Side-chain chemistry at a helical site on a bacterial carbonic anhydrase

The site studied here, on a bacterial carbonic anhydrase, posed a problem of mixed chemistry. Its largely helical surface placed charged glutamates and polar amides beside leucine, valine and a glycine that left the backbone exposed, so a binder had to accommodate polar and nonpolar groups within a small area. All structures, and all gains, losses and neutral effects reported here, were computational estimates rather than measurements.

The target sequence was: MISATEALQKLVDGNRRFVAGETHCAPLEVQAHRAALVEGQKPFAVILSCSDSRAPTEVIFDQGLGALFVVRVAGNIAAASQIGSVEYAVENLGAQLVVVMGHTSCGAVAAAIAQIKDGAEIASPHLRSVVDQIRPVVDADSPADAVRANVRHSVQVLQTESLVLQGHSEEGGLKIVGAEYSLGTGEVRFL

The starting minibinder, of 83 residues, was: DDDLDDEELRRKLREALDALRYYASKMRRILEKGGGDLSEEDLEKFRRYARQFFFIESKLRRFVERHFDEPARIAIYLIMANI

Computed backbone of the complex, before any changes:
């Protein structure tokens, strides 16, 4: 079992390799590792991130199969199903680090800003449920801050809305942190 | 912690009770599996589940004292005692 601190260092190091173009994953190694994972998984971290196709978690952190438990949703929001997915990884798989990762130029954050500024219509109650999680915590006049505010909000939701996660934080070694991935540089800034 | 409406109170109560039942069940299964001889691994798991259980119990007791009157408190404590 890897500590939250060790897990964080592995993510930082992996992102450094990604930015430098020095990634380690090879196709043959992946196939052999796949077979070894049939009996189960032991991810060292949970990533709750946006579904944006430009922000794939394993690539950004240069991690192979089984390394990360990944929960992706538009706008990296923490609704009931995301909270439950994070709980599963922490409670049942022993992950000690949860990273909520937003990214620059997030479409879901932009949609929330447009609704605030222009009263933009939203096509359905399902899409609205995503935007409504973001809208209350973003400042439409500071779009860069809005991405980070949304990340911090999802961190806070995980910290306050789950007794299971709270217990692991207070009585175990669980850490829940925020991060922002730059589409422009490839760097992940931990908040 | 601000005032909660009735729906939110019921939701939080249910969530806490569900978690207590879960951890109690996990601890019970360890004791039944071991038949009196617990491995060090099983004992460590039991301790982890116990820490989670008592963390949640403590929070639930404070929540109940803050938000419910005496008749409701007694009913909730009876439910907790049967876990």
């Amino acid at each position: 079992m890897i500590s939250a601190t060790e897990a964080l260092q592995k993510l930082v190091d992996g992102n450094r390799r990604f930015v430098a173009g020095e990634t380690h994953c090879a196709p043959l190694e992946v196939q052999a590792h796949r077979a070894a994972l049939v009996e189960g998984q032991k991810p060292f971290a949970v990533i709750l991130s946006c579904s944006d196709s430009r922000a794939p978690t394993e690539v950004i952190f240069d991690q192979g199969l089984g390394a990360l438990f990944v929960v992706r949703v538009a706008g990296n929001i923490a609704a009931a199903s995301q909270i439950g997915s994070v709980e599963y990884a922490v409670e049942n798989l022993g992950a000690q680090l949860v990273v909520v990762m937003g990214h620059t130029s997030c479409g879901a954050v932009a949609a929330a800003i447009a609704q605030i500024k222009d009263g933009a219509e939203i096509a359905s109650p399902h899409l609205r449920s995503v935007v409504d999680q973001i809208r209350p915590v973003v400042d439409a006049d500071s779009p860069a801050d809005a991405v980070r505010a949304n990340v911090r909000h999802s961190v806070q939701v995980l910290q306050t809305e789950s007794l299971v996660l709270q217990g692991h934080s207070e009585e175990g070694g669980l850490k829940i942190v925020g991060a922002e991935y730059s589409l422009g540089t490839g760097e992940v800034r931990f908040l | 912690d601000d005032d909660l409406d009735d729906e939110e109170l019921r939701r939080k109560l249910r969530e806490a009770l569900d978690a207590l039942r879960y951890y109690a069940s996990k601890m019970r299964r360890i004791l039944e599996k071991g038949g009196g001889d617990l491995s060090e691994e099983d004992l460590e798991k039991f301790r982890r589940y116990a820490r989670q259980f008592f963390f949640i119990e403590s929070k639930l007791r404070r929540f109940v004292e803050r938000h419910f009157d005496e008749p409701a408190r007694i009913a909730i404590y009876l439910i907790m005692a049967n876990i």

From the binder's first helix, Tyr22 and Tyr23 hydrogen-bonded to target Glu91, and Arg11 formed a salt bridge with target Glu161. The second helix laid Arg51, Gln52, Phe55, Ile56 and Lys59 along the target from Leu163 to Glu171. In each round a script made one change to the best design so far, termed the parent.

The first round changed Phe55 to Met. The phenylalanine, in the second helix, had rested against target Gln166, Gly167, Glu170 and Glu171. The variant was predicted to bind worse than the parent. Methionine only grazed the target, and although binder Lys59 gained a salt bridge to target Glu170, binder Arg51 and Gln52 lost contacts. A thin, flexible chain probably could not replace the ring's broad face.

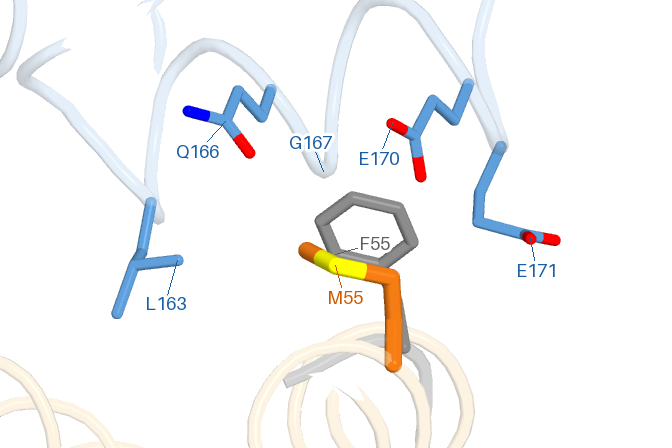
Phe55 to Met near target Leu163, Gln166, Gly167, Glu170 and Glu171, with the old side chain gray, the new one orange and target residues blue. In every panel, a dashed line is a polar contact in that particular model; the text counts only contacts that most of the models share.

The second round changed Lys12 to Arg in the first helix, where lysine had brushed target Glu161. This yielded a binder expected to grip just as firmly as the parent. Arginine made no lasting contact, suggesting a peripheral position, and lysine was retained.

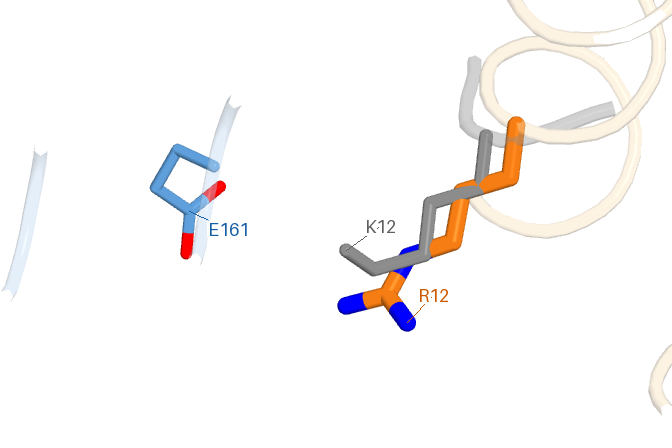
Lys12 to Arg beside target Glu161.

The third round changed Phe55 to Trp, again replacing the ring that covered target Gln166, Gly167, Glu170 and Glu171. In the prediction, the variant seemed to bind less strongly. Tryptophan kept all four partners and reached target Leu163, whose backbone also gained a hydrogen bond from binder Glu15. However, binder Arg51 no longer packed against target Glu171, nor Ile56 against target Leu163. The larger ring may have displaced its neighbours.

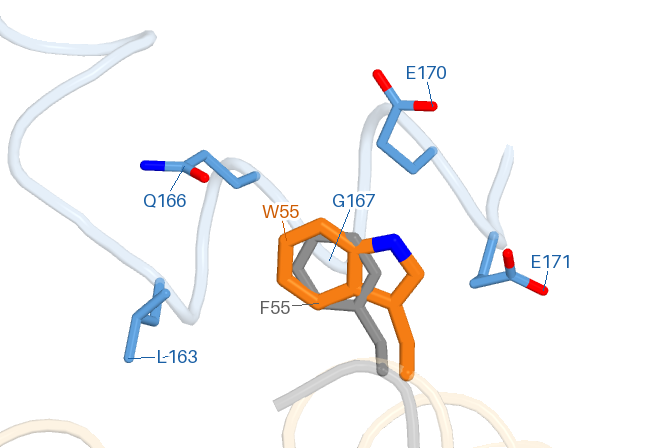
Phe55 to Trp among target Leu163, Gln166, Gly167, Glu170 and Glu171.

The fourth round changed Phe55 to Leu, at the same four-residue patch. This rendered the binder less potent in the model. Leucine packed only against target Glu171, and binder Gln52 lost target His168, while the salt bridge from binder Lys59 to target Glu170 appeared again. Hydrophobicity alone was apparently insufficient, and Phe55 stayed.

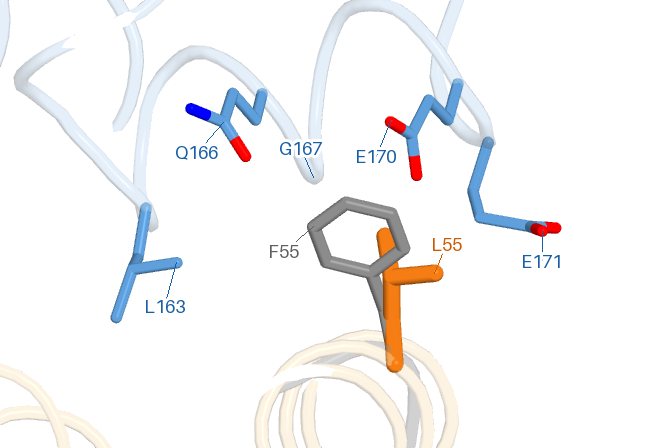
Phe55 to Leu with target Leu163, Gln166, Gly167, Glu170 and Glu171.

The fifth round changed Glu41 to Ala, at a second-helix position with no stable target contact. Predicted binding was about the same. Alanine also stayed clear of the target, so the charge probably mattered little, and the parent was kept.

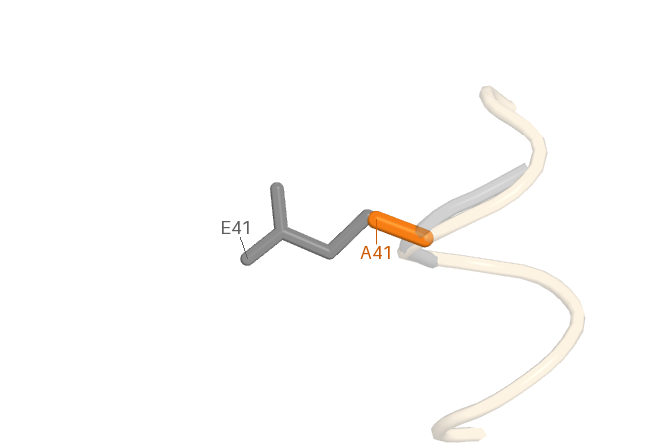
Glu41 to Ala, with no target residue near enough to draw.

The sixth round changed Tyr22 to Val in the first helix, where tyrosine had both packed against and hydrogen-bonded to target Glu91. The resulting binder was computed to grip less firmly and was set aside. Valine made no persistent contact, and binder Gln52 shifted its hydrogen bond from the backbone of target Gly167 to that of Val164. Valine presumably lacked both the reach and the hydroxyl needed to engage the glutamate, although their contributions were not separated.

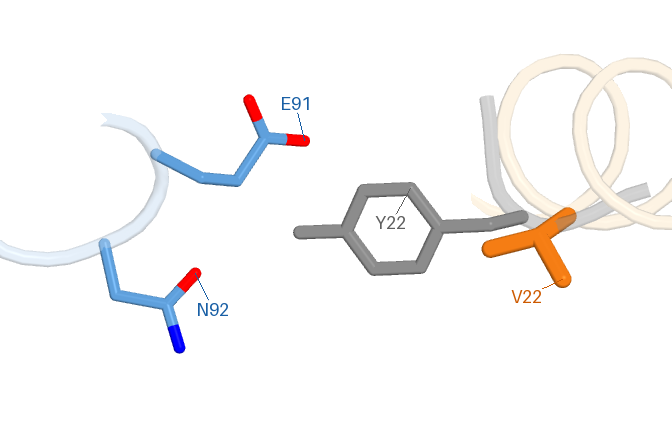
Tyr22 to Val near target Glu91 and Asn92.

The seventh round changed Gln52 to Ile in the second helix. Glutamine had lain against target Gly167 and His168, hydrogen-bonding to the glycine's backbone. The variant appeared, by prediction, to bind more strongly, and it became the parent. Isoleucine kept both packing partners without the hydrogen bond. A compact nonpolar side chain may have suited this surface because, unlike an amide, it gives up no hydrogen bonds to water on burial.

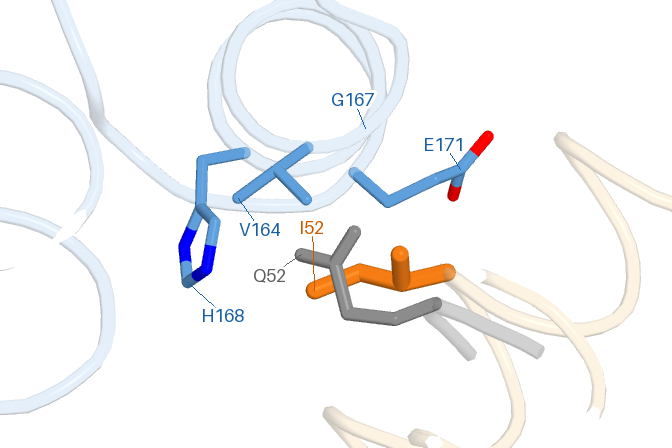
Gln52 to Ile beside target Val164, Gly167, His168 and Glu171.

The eighth round changed Phe55 to Leu in this new parent, where the ring still spanned target Gln166, Gly167, Glu170 and Glu171. The change lowered the predicted potency of binding. Leucine reached only the two glutamates. Binder Lys12 and Lys59 gained salt bridges to target Glu161 and Glu170, respectively, but Lys59 left target Leu163, and binder Arg51 lost a hydrogen bond, present in this parent, to the backbone of target Glu171. The added ion pairs seemingly could not compensate, and Phe55 remained.

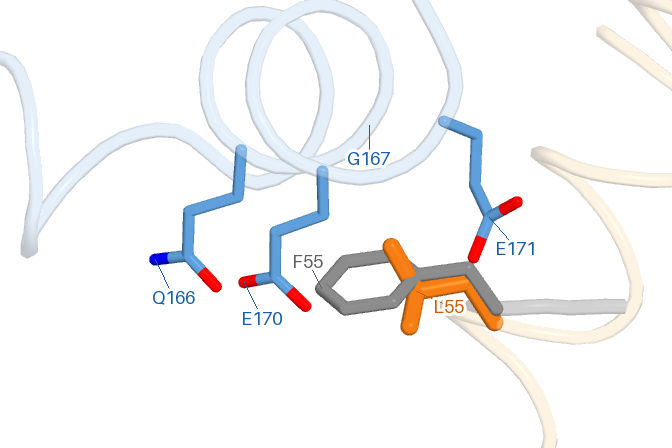
Phe55 to Leu against target Gln166, Gly167, Glu170 and Glu171.

The ninth round changed Glu15 to Met in the first helix, where glutamate had lightly touched target Leu163. The variant was expected to bind about as well as the parent and was not adopted. Methionine skimmed target Glu161 and Leu163, and binder Arg11 recovered its original salt bridge with target Glu161. These contacts were perhaps too exposed to matter.

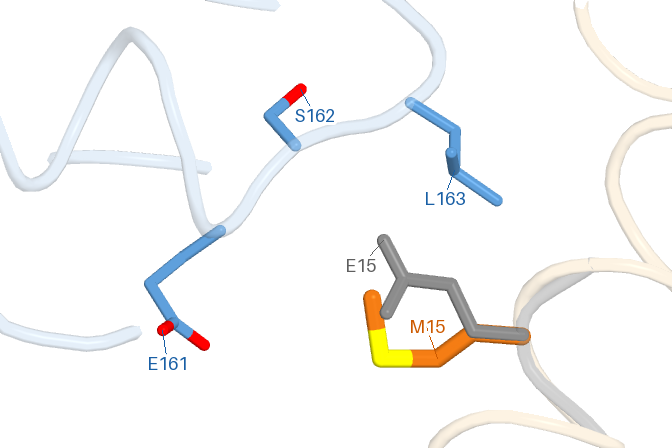
Glu15 to Met near target Glu161, Ser162 and Leu163.

The tenth round changed Glu15 to Asn, at the same glancing contact with target Leu163. This gave a binder whose modelled grip matched the parent's. Asparagine met the leucine just as lightly, suggesting that neither charge nor length counted for much here, and Glu15 was retained.

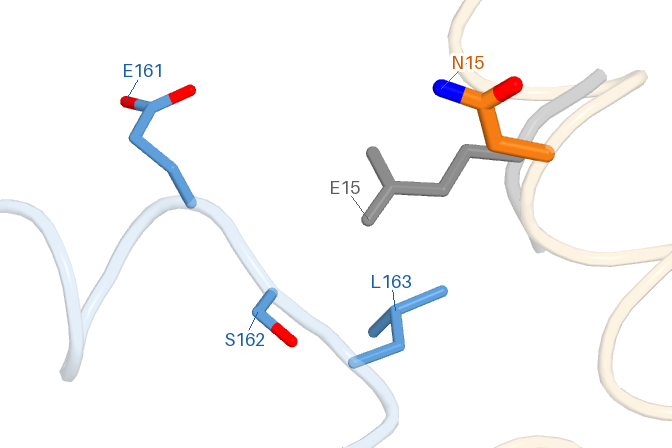
Glu15 to Asn near target Glu161, Ser162 and Leu163.

The eleventh round changed Phe55 to Tyr, adding a hydroxyl to the ring over target Gln166, Gly167, Glu170 and Glu171. It seemed from the prediction to bind about as strongly as the parent, which was kept. Tyrosine preserved all four contacts and added a hydrogen bond to target Gln166, without evident benefit. Together with the methionine, leucine and tryptophan results, this implied that a flat, six-membered ring best fitted the surface over the target's glycine.

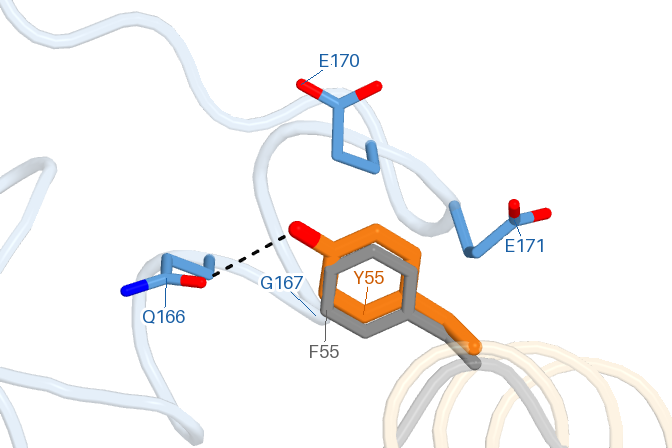
Phe55 to Tyr over target Gln166, Gly167, Glu170 and Glu171.

The twelfth round changed Ile56 to Tyr in the second helix, where isoleucine had packed against target Leu163. This made the binder far less potent by prediction, and it was discarded. The complex could not be modelled reliably, so no new contacts could be assigned. A long ring with a polar tip may simply not have fitted this aliphatic contact.

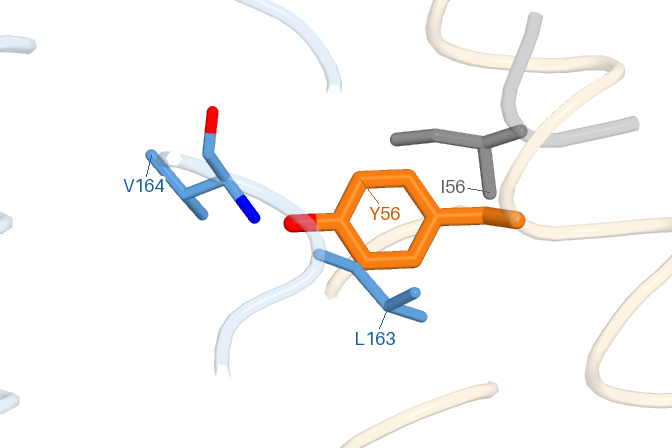
Ile56 to Tyr near target Leu163 and Val164.

The thirteenth round changed Arg48 to Leu in the second helix, where arginine had made only fleeting contact with target Met1. The variant was predicted to bind better and was carried forward as the parent. Leucine lay lightly against target His168, Glu171 and Gly172, while binder Arg51 gained a salt bridge with target Glu171. Leucine's own contacts were slight, so the benefit may have been partly indirect, with the removal of a nearby positive charge letting Arg51 settle on the glutamate.

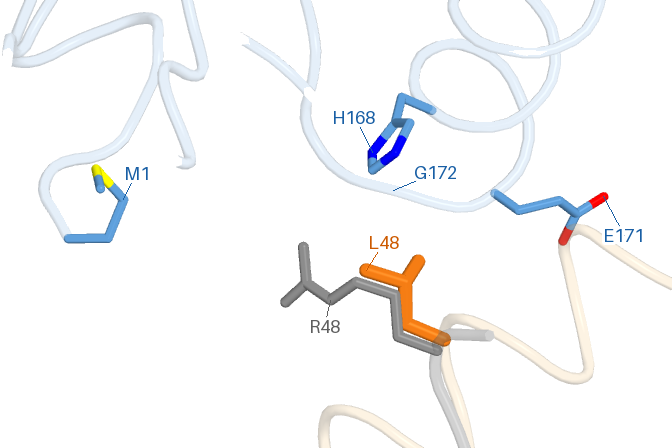
Arg48 to Leu with target Met1, His168, Glu171 and Gly172.

The fourteenth round changed Glu15 to Asn in the updated parent, where glutamate still grazed target Leu163. The resulting binder was again computed to hold as firmly as the parent. Asparagine kept the same faint contact, consistent with a tolerant position, and the change was not kept.

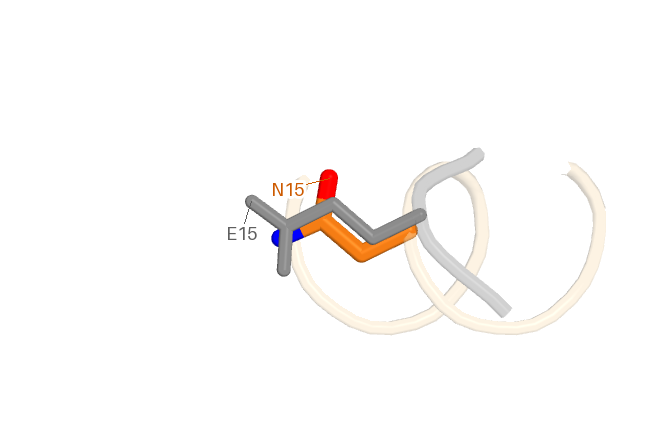
Glu15 to Asn, with no target residue close enough to be shown.

The fifteenth round changed Ile52 to Tyr, replacing the side chain that rested on target Gly167 and His168. The variant appeared in the prediction to bind far less strongly, and isoleucine stayed. No trustworthy bound arrangement emerged, leaving the cause uncertain. Since glutamine and isoleucine had both been accommodated, tyrosine was plausibly too bulky this close to the target's backbone.

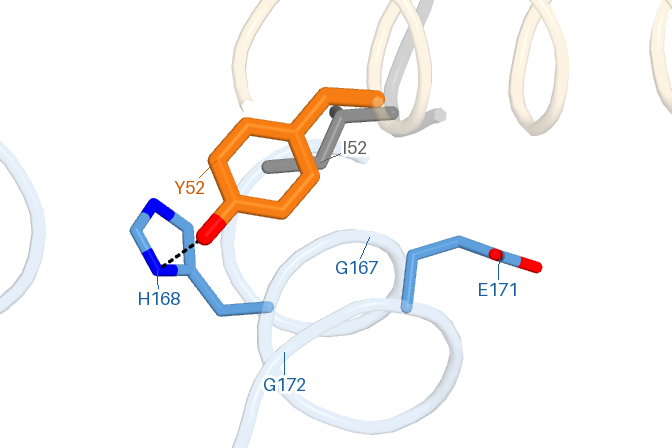
Ile52 to Tyr near target Gly167, His168, Glu171 and Gly172.

The sixteenth round changed Phe68 to Leu, in a binder loop with no sustained target contact. This left the binder neither more nor less potent in the model. Leucine likewise remained away from the interface, which probably explained the neutral result, and the parent stood.

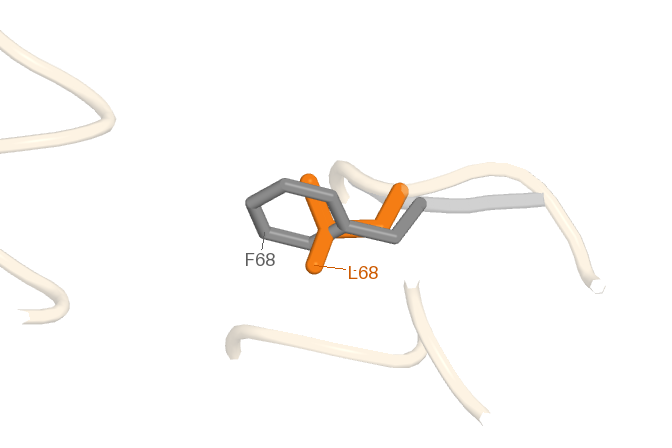
Phe68 to Leu, with no target residue within drawing range.

The best design overall carried two changes, Gln52 to Ile and Arg48 to Leu. It was predicted to bind far better than the starting design, and its interface was modelled with confidence.

Its sequence was: DDDLDDEELRRKLREALDALRYYASKMRRILEKGGGDLSEEDLEKFRLYARIFFFIESKLRRFVERHFDEPARIAIYLIMANI

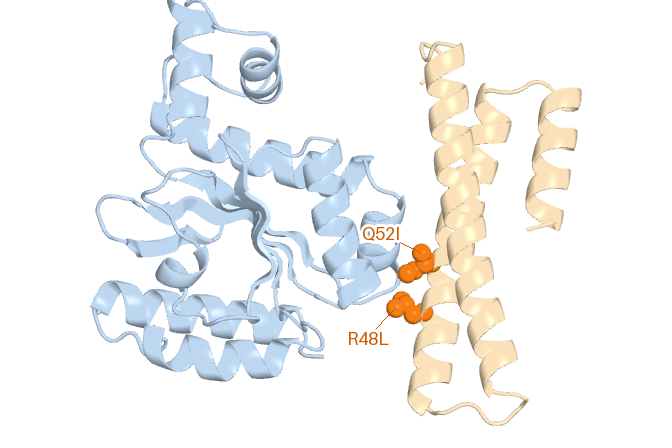
The final complex, with the target pale blue, the binder pale orange and the side chains that differ from the start as orange spheres.

For this target, the predictions favored a compact, nonpolar face on the binder's second helix: isoleucine at 52 against target Gly167 and His168, phenylalanine or tyrosine at 55 over Gln166, Gly167, Glu170 and Glu171, isoleucine at 56 against Leu163, and leucine rather than arginine at 48. Long basic side chains flanked this face, with Arg51 paired to target Glu171 and Lys59 meeting target Leu163 and Gln166, although neither was varied. On the first helix, the predictions favored tyrosine at 22, which engaged target Glu91 alongside the untested Tyr23. The changes tried at binder positions 12, 15, 41 and 68 made little predicted difference.

The predictions argued against tyrosine at 52 or 56 above all, and also against methionine, leucine or tryptophan at 55 and valine at 22. An additional salt bridge or hydrogen bond did not improve predicted binding where close packing was lost along with it.